# Single and paired changes in a nanobody designed against a Gnk2-homologous protein

The target is a Gnk2-homologous domain-containing protein from Fagales.

Target sequence: MLNMQNVSEPTIFNQKTRELLSQLAKDASFTTKKYAAGELELGNSIKLYGLAQCTWDLSTIKCLQCLDDAIGQLPSCCDGKEGGRVVGGSCNIRYEIYPFVSA

Starting nanobody, numbered sequentially along the chain: DVQLVESGGGSVQAGGSLRLSCAASGRIFENHLVAWFRQAPGKEREFVVAILPDIGDPSYADSVKGRFTISVDNAKDTVYLQMNSLKPEDTAVYYCAASDLSGFLFFRYGYWGLGTQVTVSS

Predicted complex (target, then binder):
């Protein structure tokens, strides 16, 4: 699924998106819930919101591998977009510039 | 800073066993992913097994499950690969590799050994 809105600073935005999602991928992989969500300030009153999760049956390594592969797909699907989602067979990632995960 | 040295390669008949070692310089296995790869002549490098030494959680390629076992000796900063029931198709140069899990999460192993040859005769 793809957010069709484009960002004004795509190089910086893509770097920050990978930064957030990489950290969430590690956080998710090392917990039993296999889930992590978080946010990152982009400046100018804009926040980046992220989600990473795996199925609960994945080991830490397999979850890391699945999420890393998903993050690696972002350039082909989502380069410069204000939001996106990559869904693997056992994991998924998502990012948006609005909150989409509630407490 | 990280140097990886493989040893234990050699020639063996099909059905035999070998144990490979990967010794690391310094105490680097904390917060690292350690893996074995292999490359046969004329083929692309192939993943064999990875382990998180801190927690001992290995993940094997389907082609070696049940035959190969990875283990860690943190006191010696060494990872072992026990290879049993060897087949001619296992003939390759075996490489130890490590990835620091800080920073961006890409399985781009930044540290590689020079490799050790394994030859399995029919």
């Amino acid at each position: 699924m793809l957010n069709m809105q484009n960002v004004s600073e795509p190089t910086i935005f893509n770097q920050k998106t990978r930064e957030l999602l990489s950290q969430l991928a590690k956080d998710a992989s090392f917990t039993t819930k296999k889930y992590a969500a978080g946010e990152l300030e982009l400046g100018n009153s804009i926040k980046l919101y992220g989600l990473a999760q795996c199925t609960w049956d994945l080991s830490t390594i397999k979850c890391l591998q699945c999420l890393d592969d998903a993050i690696g797909q972002l350039p082909s699907c989502c380069d410069g977009k204000e939001g996106g989602r990559v869904v693997g067979g056992s994991c998924n990632i998502r990012y948006e510039i609005y909150p989409f995960v509630s407490a | 800073d990280v140097q990886l040295v493989e040893s234990g390669g050699g020639s063996v008949q099909a059905g035999g066993s070998l144990r490979l070692s990967c010794a690391a310089s310094g105490r680097i296995f904390e917060n690292h992913l350690v893996a074995w790869f292999r490359q046969a002549p004329g083929k692309e490098r192939e993943f064999v097994v990875a382990i998180l030494p801190d927690i001992g959680d290995p993940s094997y390629a389907d082609s070696v499950k049940g035959r190969f076992t990875i283990s860690v000796d943190n006191a010696k900063d060494t990872v072992y690969l026990q290879m049993n029931s060897l087949k001619p198709e296992d003939t390759a140069v075996y490489y130890c590799a490590a990835s620091d899990l800080s920073g961006f999460l890409f399985f781009r192993y930044g540290y590689w050994g020079l490799g050790t040859q394994v030859t399995v005769s029919s």

All structures and effects described here are computed, from predicted complexes assessed at their interface, rather than measured.

## 1. Position 58

The first variant changes P to T at position 58 in the binder's CDR2, where proline only grazes target I61. The change is predicted to be beneficial, and this variant becomes the current lead. Threonine also only grazes I61, but binder D57 now packs against I61 and hydrogen-bonds to its backbone, and binder S59 hydrogen-bonds to target K62. Although binder F106 loses target I71, removing the rigid proline may let the neighbouring residues settle better.

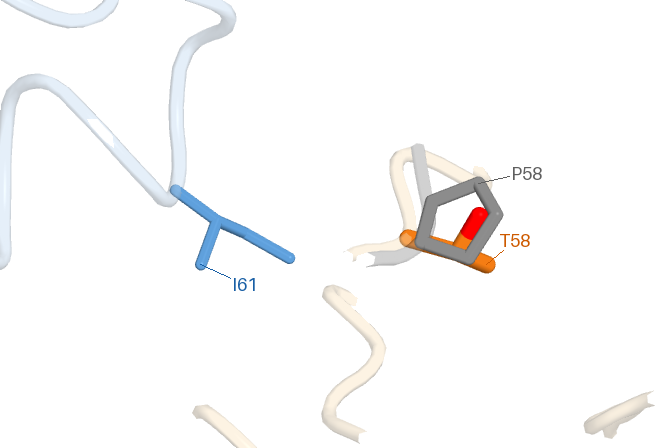
P to T at position 58, with the old side chain gray, the new one orange and target I61 blue. Only one of the repeated predictions is pictured each time, with dashes for its possible hydrogen bonds; a bond that most other predictions lack is treated as absent in the text.

## 2. Position 52

L to S at position 52 replaces a CDR2 leucine that rests against target F30, T60 and I61. The predicted effect is strongly deleterious, so leucine stays. The variant cannot be placed confidently on the target, perhaps because small, polar serine cannot cover this largely nonpolar patch.

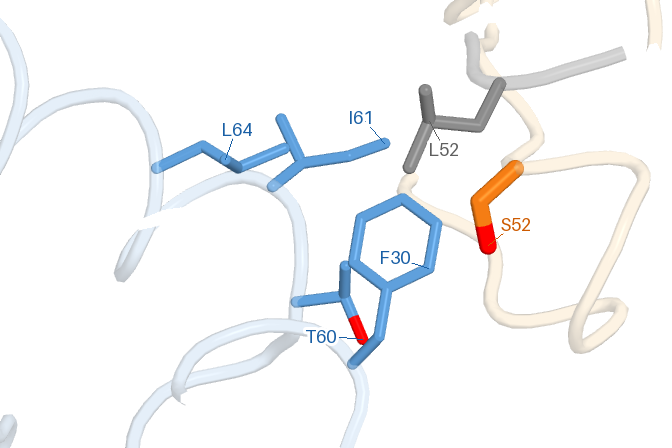
L to S at position 52, beside target F30, T60, I61 and L64.

## 3. Position 55

I to F at position 55 enlarges a CDR2 residue lying against target T60. It is predicted to be deleterious and is dropped. Phenylalanine meets target F30 instead, while hydrogen bonds vanish from binder D57 to the target T60 backbone and from binder S59 to target K62. The ring may displace the loop.

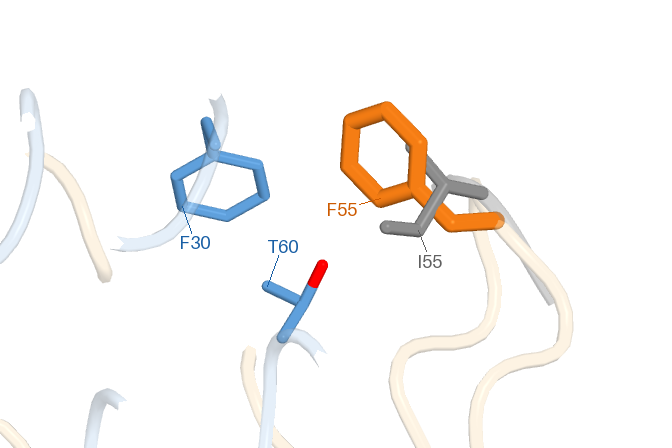
I to F at position 55, with target F30 and T60.

## 4. Position 104

In CDR3, F to M at position 104 replaces a ring touching target R18 and E19. The prediction is neutral, and the current lead stands. Methionine keeps these contacts and adds a backbone hydrogen bond to target S22, while binder S59 loses its bond to target K62. A flexible hydrophobic chain apparently suffices here.

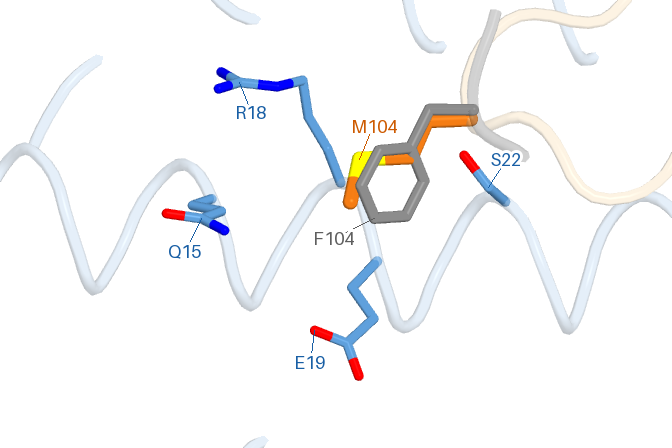
F to M at position 104, near target Q15, R18, E19 and S22.

## 5. Position 103

G to K at position 103 alters a CDR3 glycine whose backbone hydrogen-bonds to target K26. Predicted to be neutral, the change is not retained. Lysine makes no lasting target contact, which suggests that the bond is dispensable.

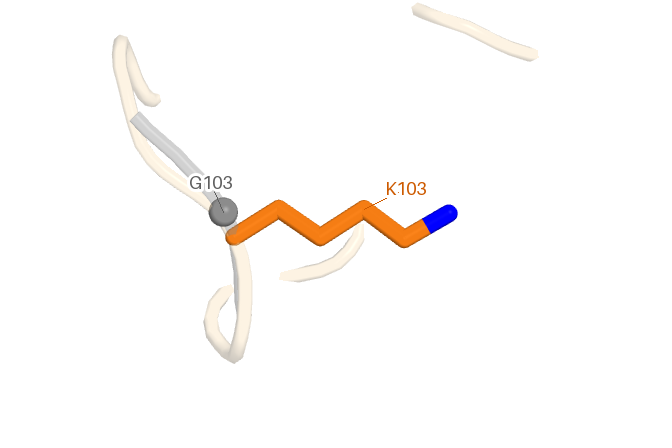
G to K at position 103, with no target residue close enough to draw.

## 6. Position 106

F to V at position 106 shrinks a CDR3 residue that contacts target S22, A25, K26, L64 and D68. The variant is predicted to be neutral, and phenylalanine remains. Valine preserves a backbone hydrogen bond to D68 but loses the packing, and binder S59 loses its bond to target K62. The contacts do not explain this tolerance.

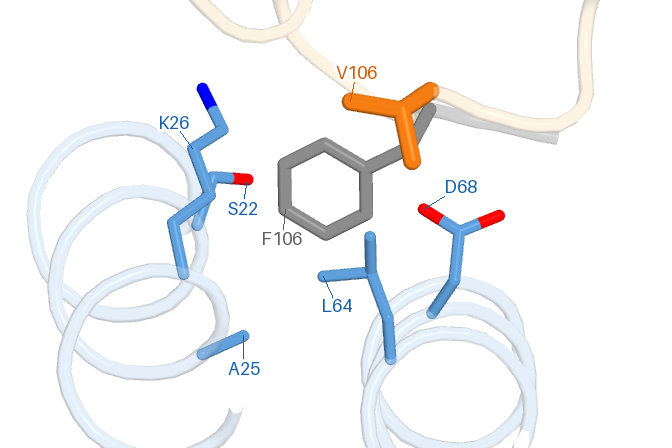
F to V at position 106, among target S22, A25, K26, L64 and D68.

## 7. Position 52

L to Q at position 52 puts an amide where the CDR2 leucine meets target F30, T60 and I61. This is predicted to be strongly deleterious and is discarded. No reliable arrangement of the complex emerges. Since glutamine is near leucine in size, polarity or shape is the likelier problem.

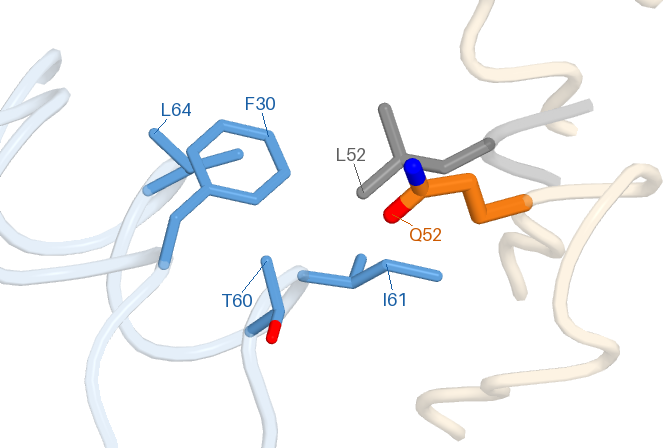
L to Q at position 52, beside target F30, T60, I61 and L64.

## 8. Position 105

L to H at position 105 replaces a CDR3 leucine that only brushes target S22 and D68 in the current lead. A beneficial effect is predicted, and the change is carried forward. Histidine hydrogen-bonds to target R18 and binder F107 gains packing against target I61, though binder S59 loses its bond to target K62. A polar ring may suit these charged surroundings better than leucine.

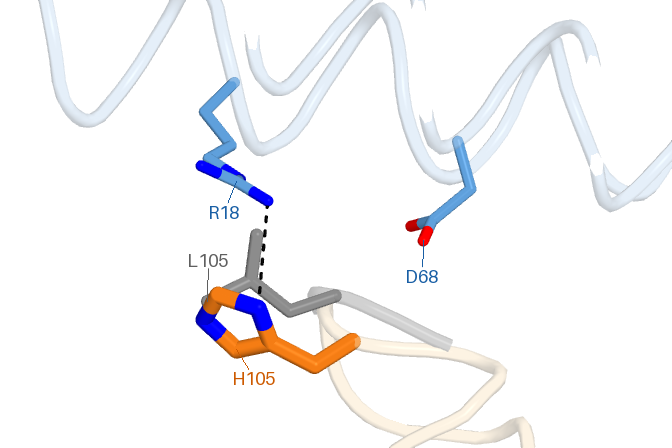
L to H at position 105, with target R18 and D68.

## 9. Positions 55 and 57

This CDR2 variant combines I to W at position 55 with D to I at position 57. I55 touches target F30 and T60, while D57 packs against target T60 and I61 and hydrogen-bonds to their backbone. The pair is predicted to be strongly deleterious and is set aside.

W55 retains only F30, and I57 still packs but cannot form the hydrogen bonds. Binder L52 also loses target T60, and binder L101 loses target F30. Added bulk and lost bonding may both contribute, but their shares cannot be separated.

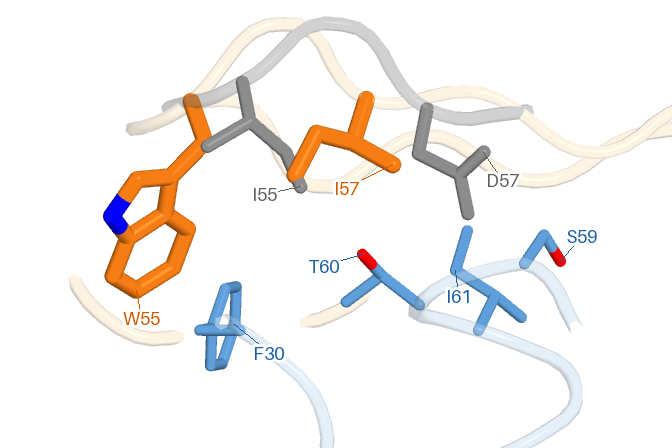
I to W at position 55 and D to I at position 57, with target F30, S59, T60 and I61.

## 10. Position 51

I to Y at position 51 affects a CDR2 residue in marginal contact with target I61. The predicted outcome is deleterious, leaving the current lead in place. Tyrosine's contact is just as marginal, and binder F107 loses its packing against I61, so the cost may arise indirectly through a shift within the binder.

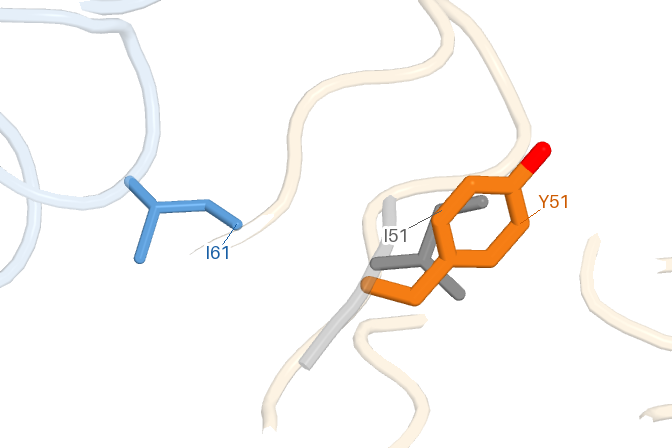
I to Y at position 51, near target I61.

## 11. Positions 103 and 108

G to S at position 103 accompanies R to Q at position 108. Neither CDR3 residue contacts the target consistently in the current lead. Together the changes are predicted to be beneficial, and both are kept. The new residues also lack stable target contacts, and binder F107 loses target I61. The contacts do not explain the gain, and neither change can be credited alone.

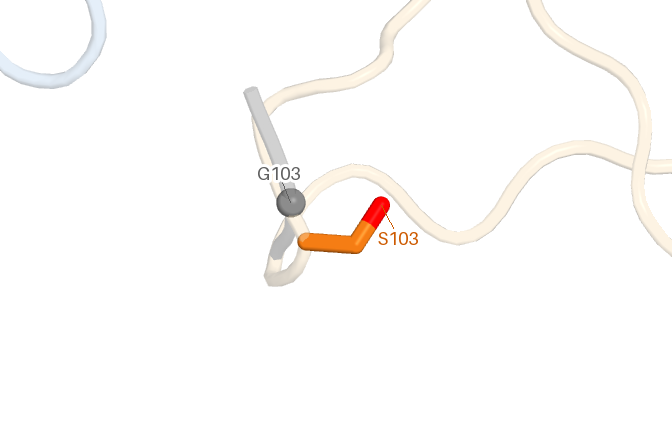
G to S at position 103, with no target residue close enough to draw.

## 12. Position 33

L to V at position 33 shortens a CDR1 side chain that lies against target I61. The change is predicted to be deleterious and is not kept. Valine appears too short to hold that contact. Binder L52 also loses packing with target F30, and binder D57 with target T60, although binder F106 gains a backbone hydrogen bond to target D68.

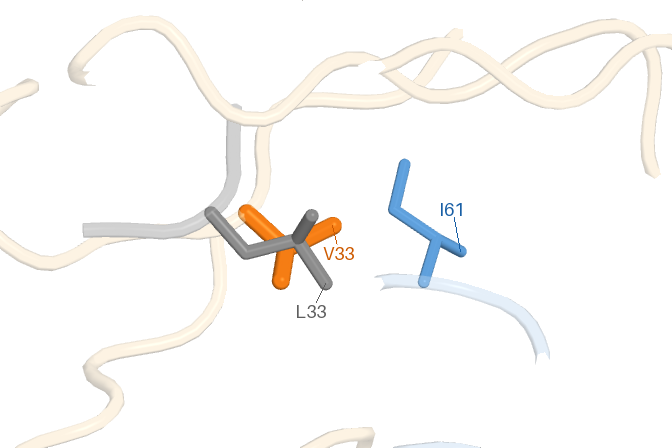
L to V at position 33, beside target I61.

## 13. Position 106

F to V at position 106 recurs in the current lead, where the ring touches target S22, K26, L64 and D68. Here the prediction is deleterious, so phenylalanine stays. Valine merely skims K26 and L64. The backbone of binder residues 101 to 103 hydrogen-bonds to K26 in place of binder N31, and binder D57 loses packing with target T60. Given the neutral result in variant 6, the ring's value probably depends on the surrounding loop, which has since changed.

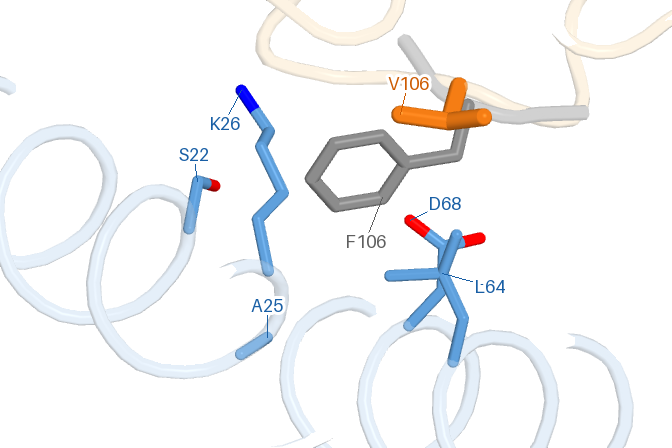
F to V at position 106, among target S22, A25, K26, L64 and D68.

## 14. Position 52

L to N at position 52 again replaces the leucine covering target F30, T60 and I61. The variant is predicted to be strongly deleterious and is dropped. As with serine and glutamine, its placement on the target is uncertain. That pattern across polar residues of different sizes suggests a need for hydrophobic packing.

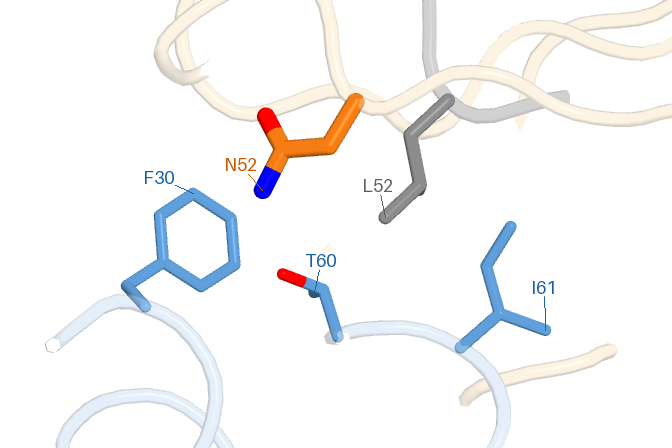
L to N at position 52, beside target F30, T60 and I61.

## 15. Positions 104 and 106

F to P at position 104 is paired with F to V at position 106. Binder F104 now touches target S22 and Q23, and F106 touches target S22, K26, L64 and D68. With a deleterious predicted effect, neither change is adopted. Both replacements make only glancing contacts, and K26 bonds to the backbone of binder L101 and S103 instead of binder N31. Valine alone is already unfavourable, so proline's part is unclear.

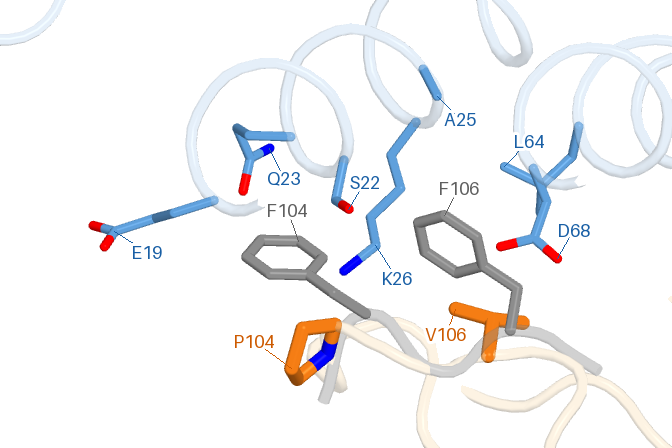
F to P at position 104 and F to V at position 106, with target residues including S22, Q23, K26, L64 and D68.

## 16. Position 31

N to D at position 31 adds a negative charge to a CDR1 residue that hydrogen-bonds to target K26. The change is predicted to be neutral, and asparagine remains. Aspartate forms a salt bridge with K26, but the cost of stripping water from the charges may offset their attraction.

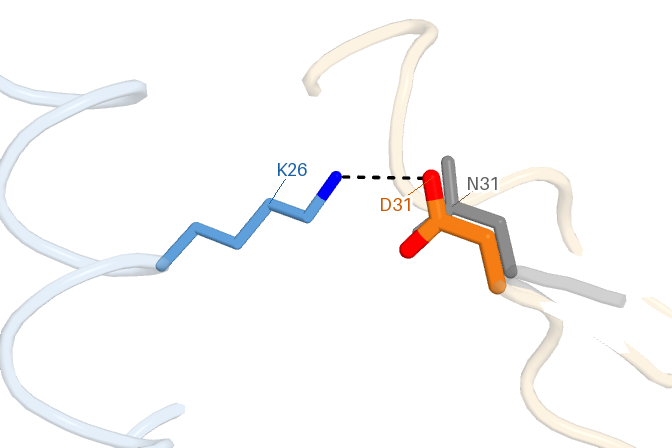
N to D at position 31, with target K26.

## 17. Position 106

F to L at position 106 substitutes an aliphatic chain for the ring against target S22, K26, L64 and D68. A deleterious effect is predicted, and the current lead holds. Leucine packs only against L64, and K26 again trades binder N31 for the backbone of binder L101 and S103. Hydrophobicity without the ring's breadth seems insufficient in this loop.

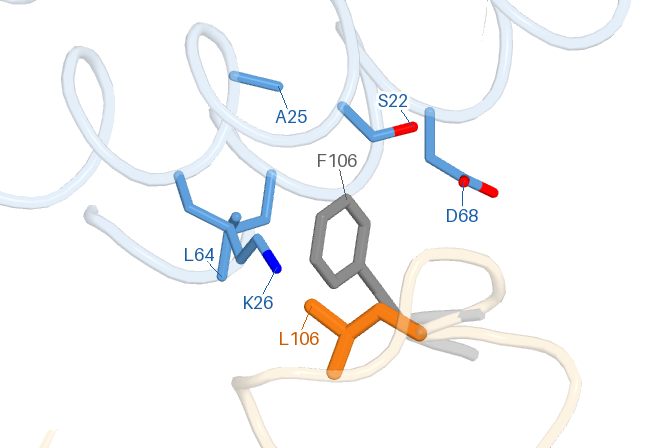
F to L at position 106, among target S22, A25, K26, L64 and D68.

## 18. Positions 100 and 106

D to A at position 100 joins F to V at position 106 in CDR3. D100 has no persistent target contact, whereas F106 meets target S22, K26, L64 and D68. The combination is predicted to be deleterious and is not retained. Alanine gains no stable contact, and valine only brushes K26 and L64. Other contacts shift much as in variant 13, so losing the ring could account for the result.

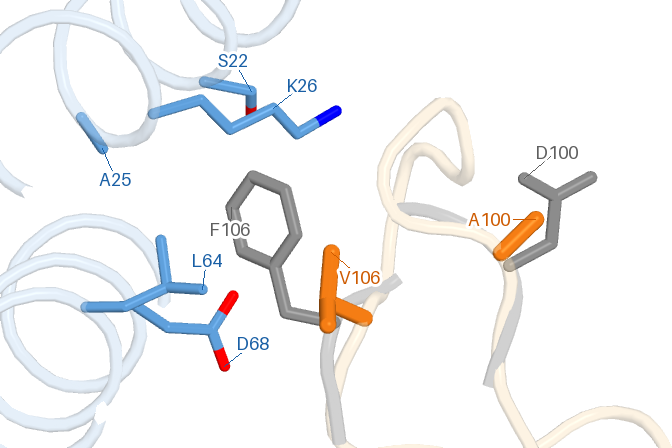
D to A at position 100 and F to V at position 106, with target S22, A25, K26, L64 and D68.

## What the predictions favor

The best design is variant 11, predicted to be far better than the start. It carries P to T at position 58, G to S at position 103, L to H at position 105 and R to Q at position 108.

Final sequence: DVQLVESGGGSVQAGGSLRLSCAASGRIFENHLVAWFRQAPGKEREFVVAILPDIGDTSYADSVKGRFTISVDNAKDTVYLQMNSLKPEDTAVYYCAASDLSSFHFFQYGYWGLGTQVTVSS

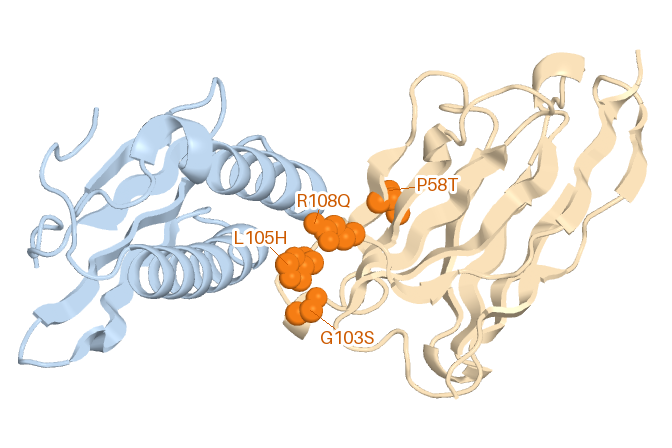
The final complex, with the target pale blue, the binder pale orange and side chains that differ from the start as orange spheres.

In this confidently modelled interface, binder L33, L52, I55 and L101 cover the target patch of F30, T60 and I61. Binder D57 hydrogen-bonds to target S59 and the backbone of T60 and I61. Binder F104 lies against target S22 and Q23, F106 against target S22, K26, L64 and D68, and F107 against target L64, Q65 and D68. The gains come from outside these main contacts: threonine at 58, histidine at 105 (whose bond to target R18 is not among the final contacts), and S103 together with Q108.

The predictions favor leucine at binder positions 33 and 52, isoleucine at 55, probably a hydrogen-bonding side chain at 57, and a broad aromatic ring at 106 in the final loop. Position 31 accepts asparagine or aspartate opposite target K26, and 104 tolerates methionine in an earlier lead. They disfavor aromatic bulk at 51 and 55, smaller side chains at 33 and, in the final loop, at 106, and above all polar residues at 52 or the pairing of W55 with I57.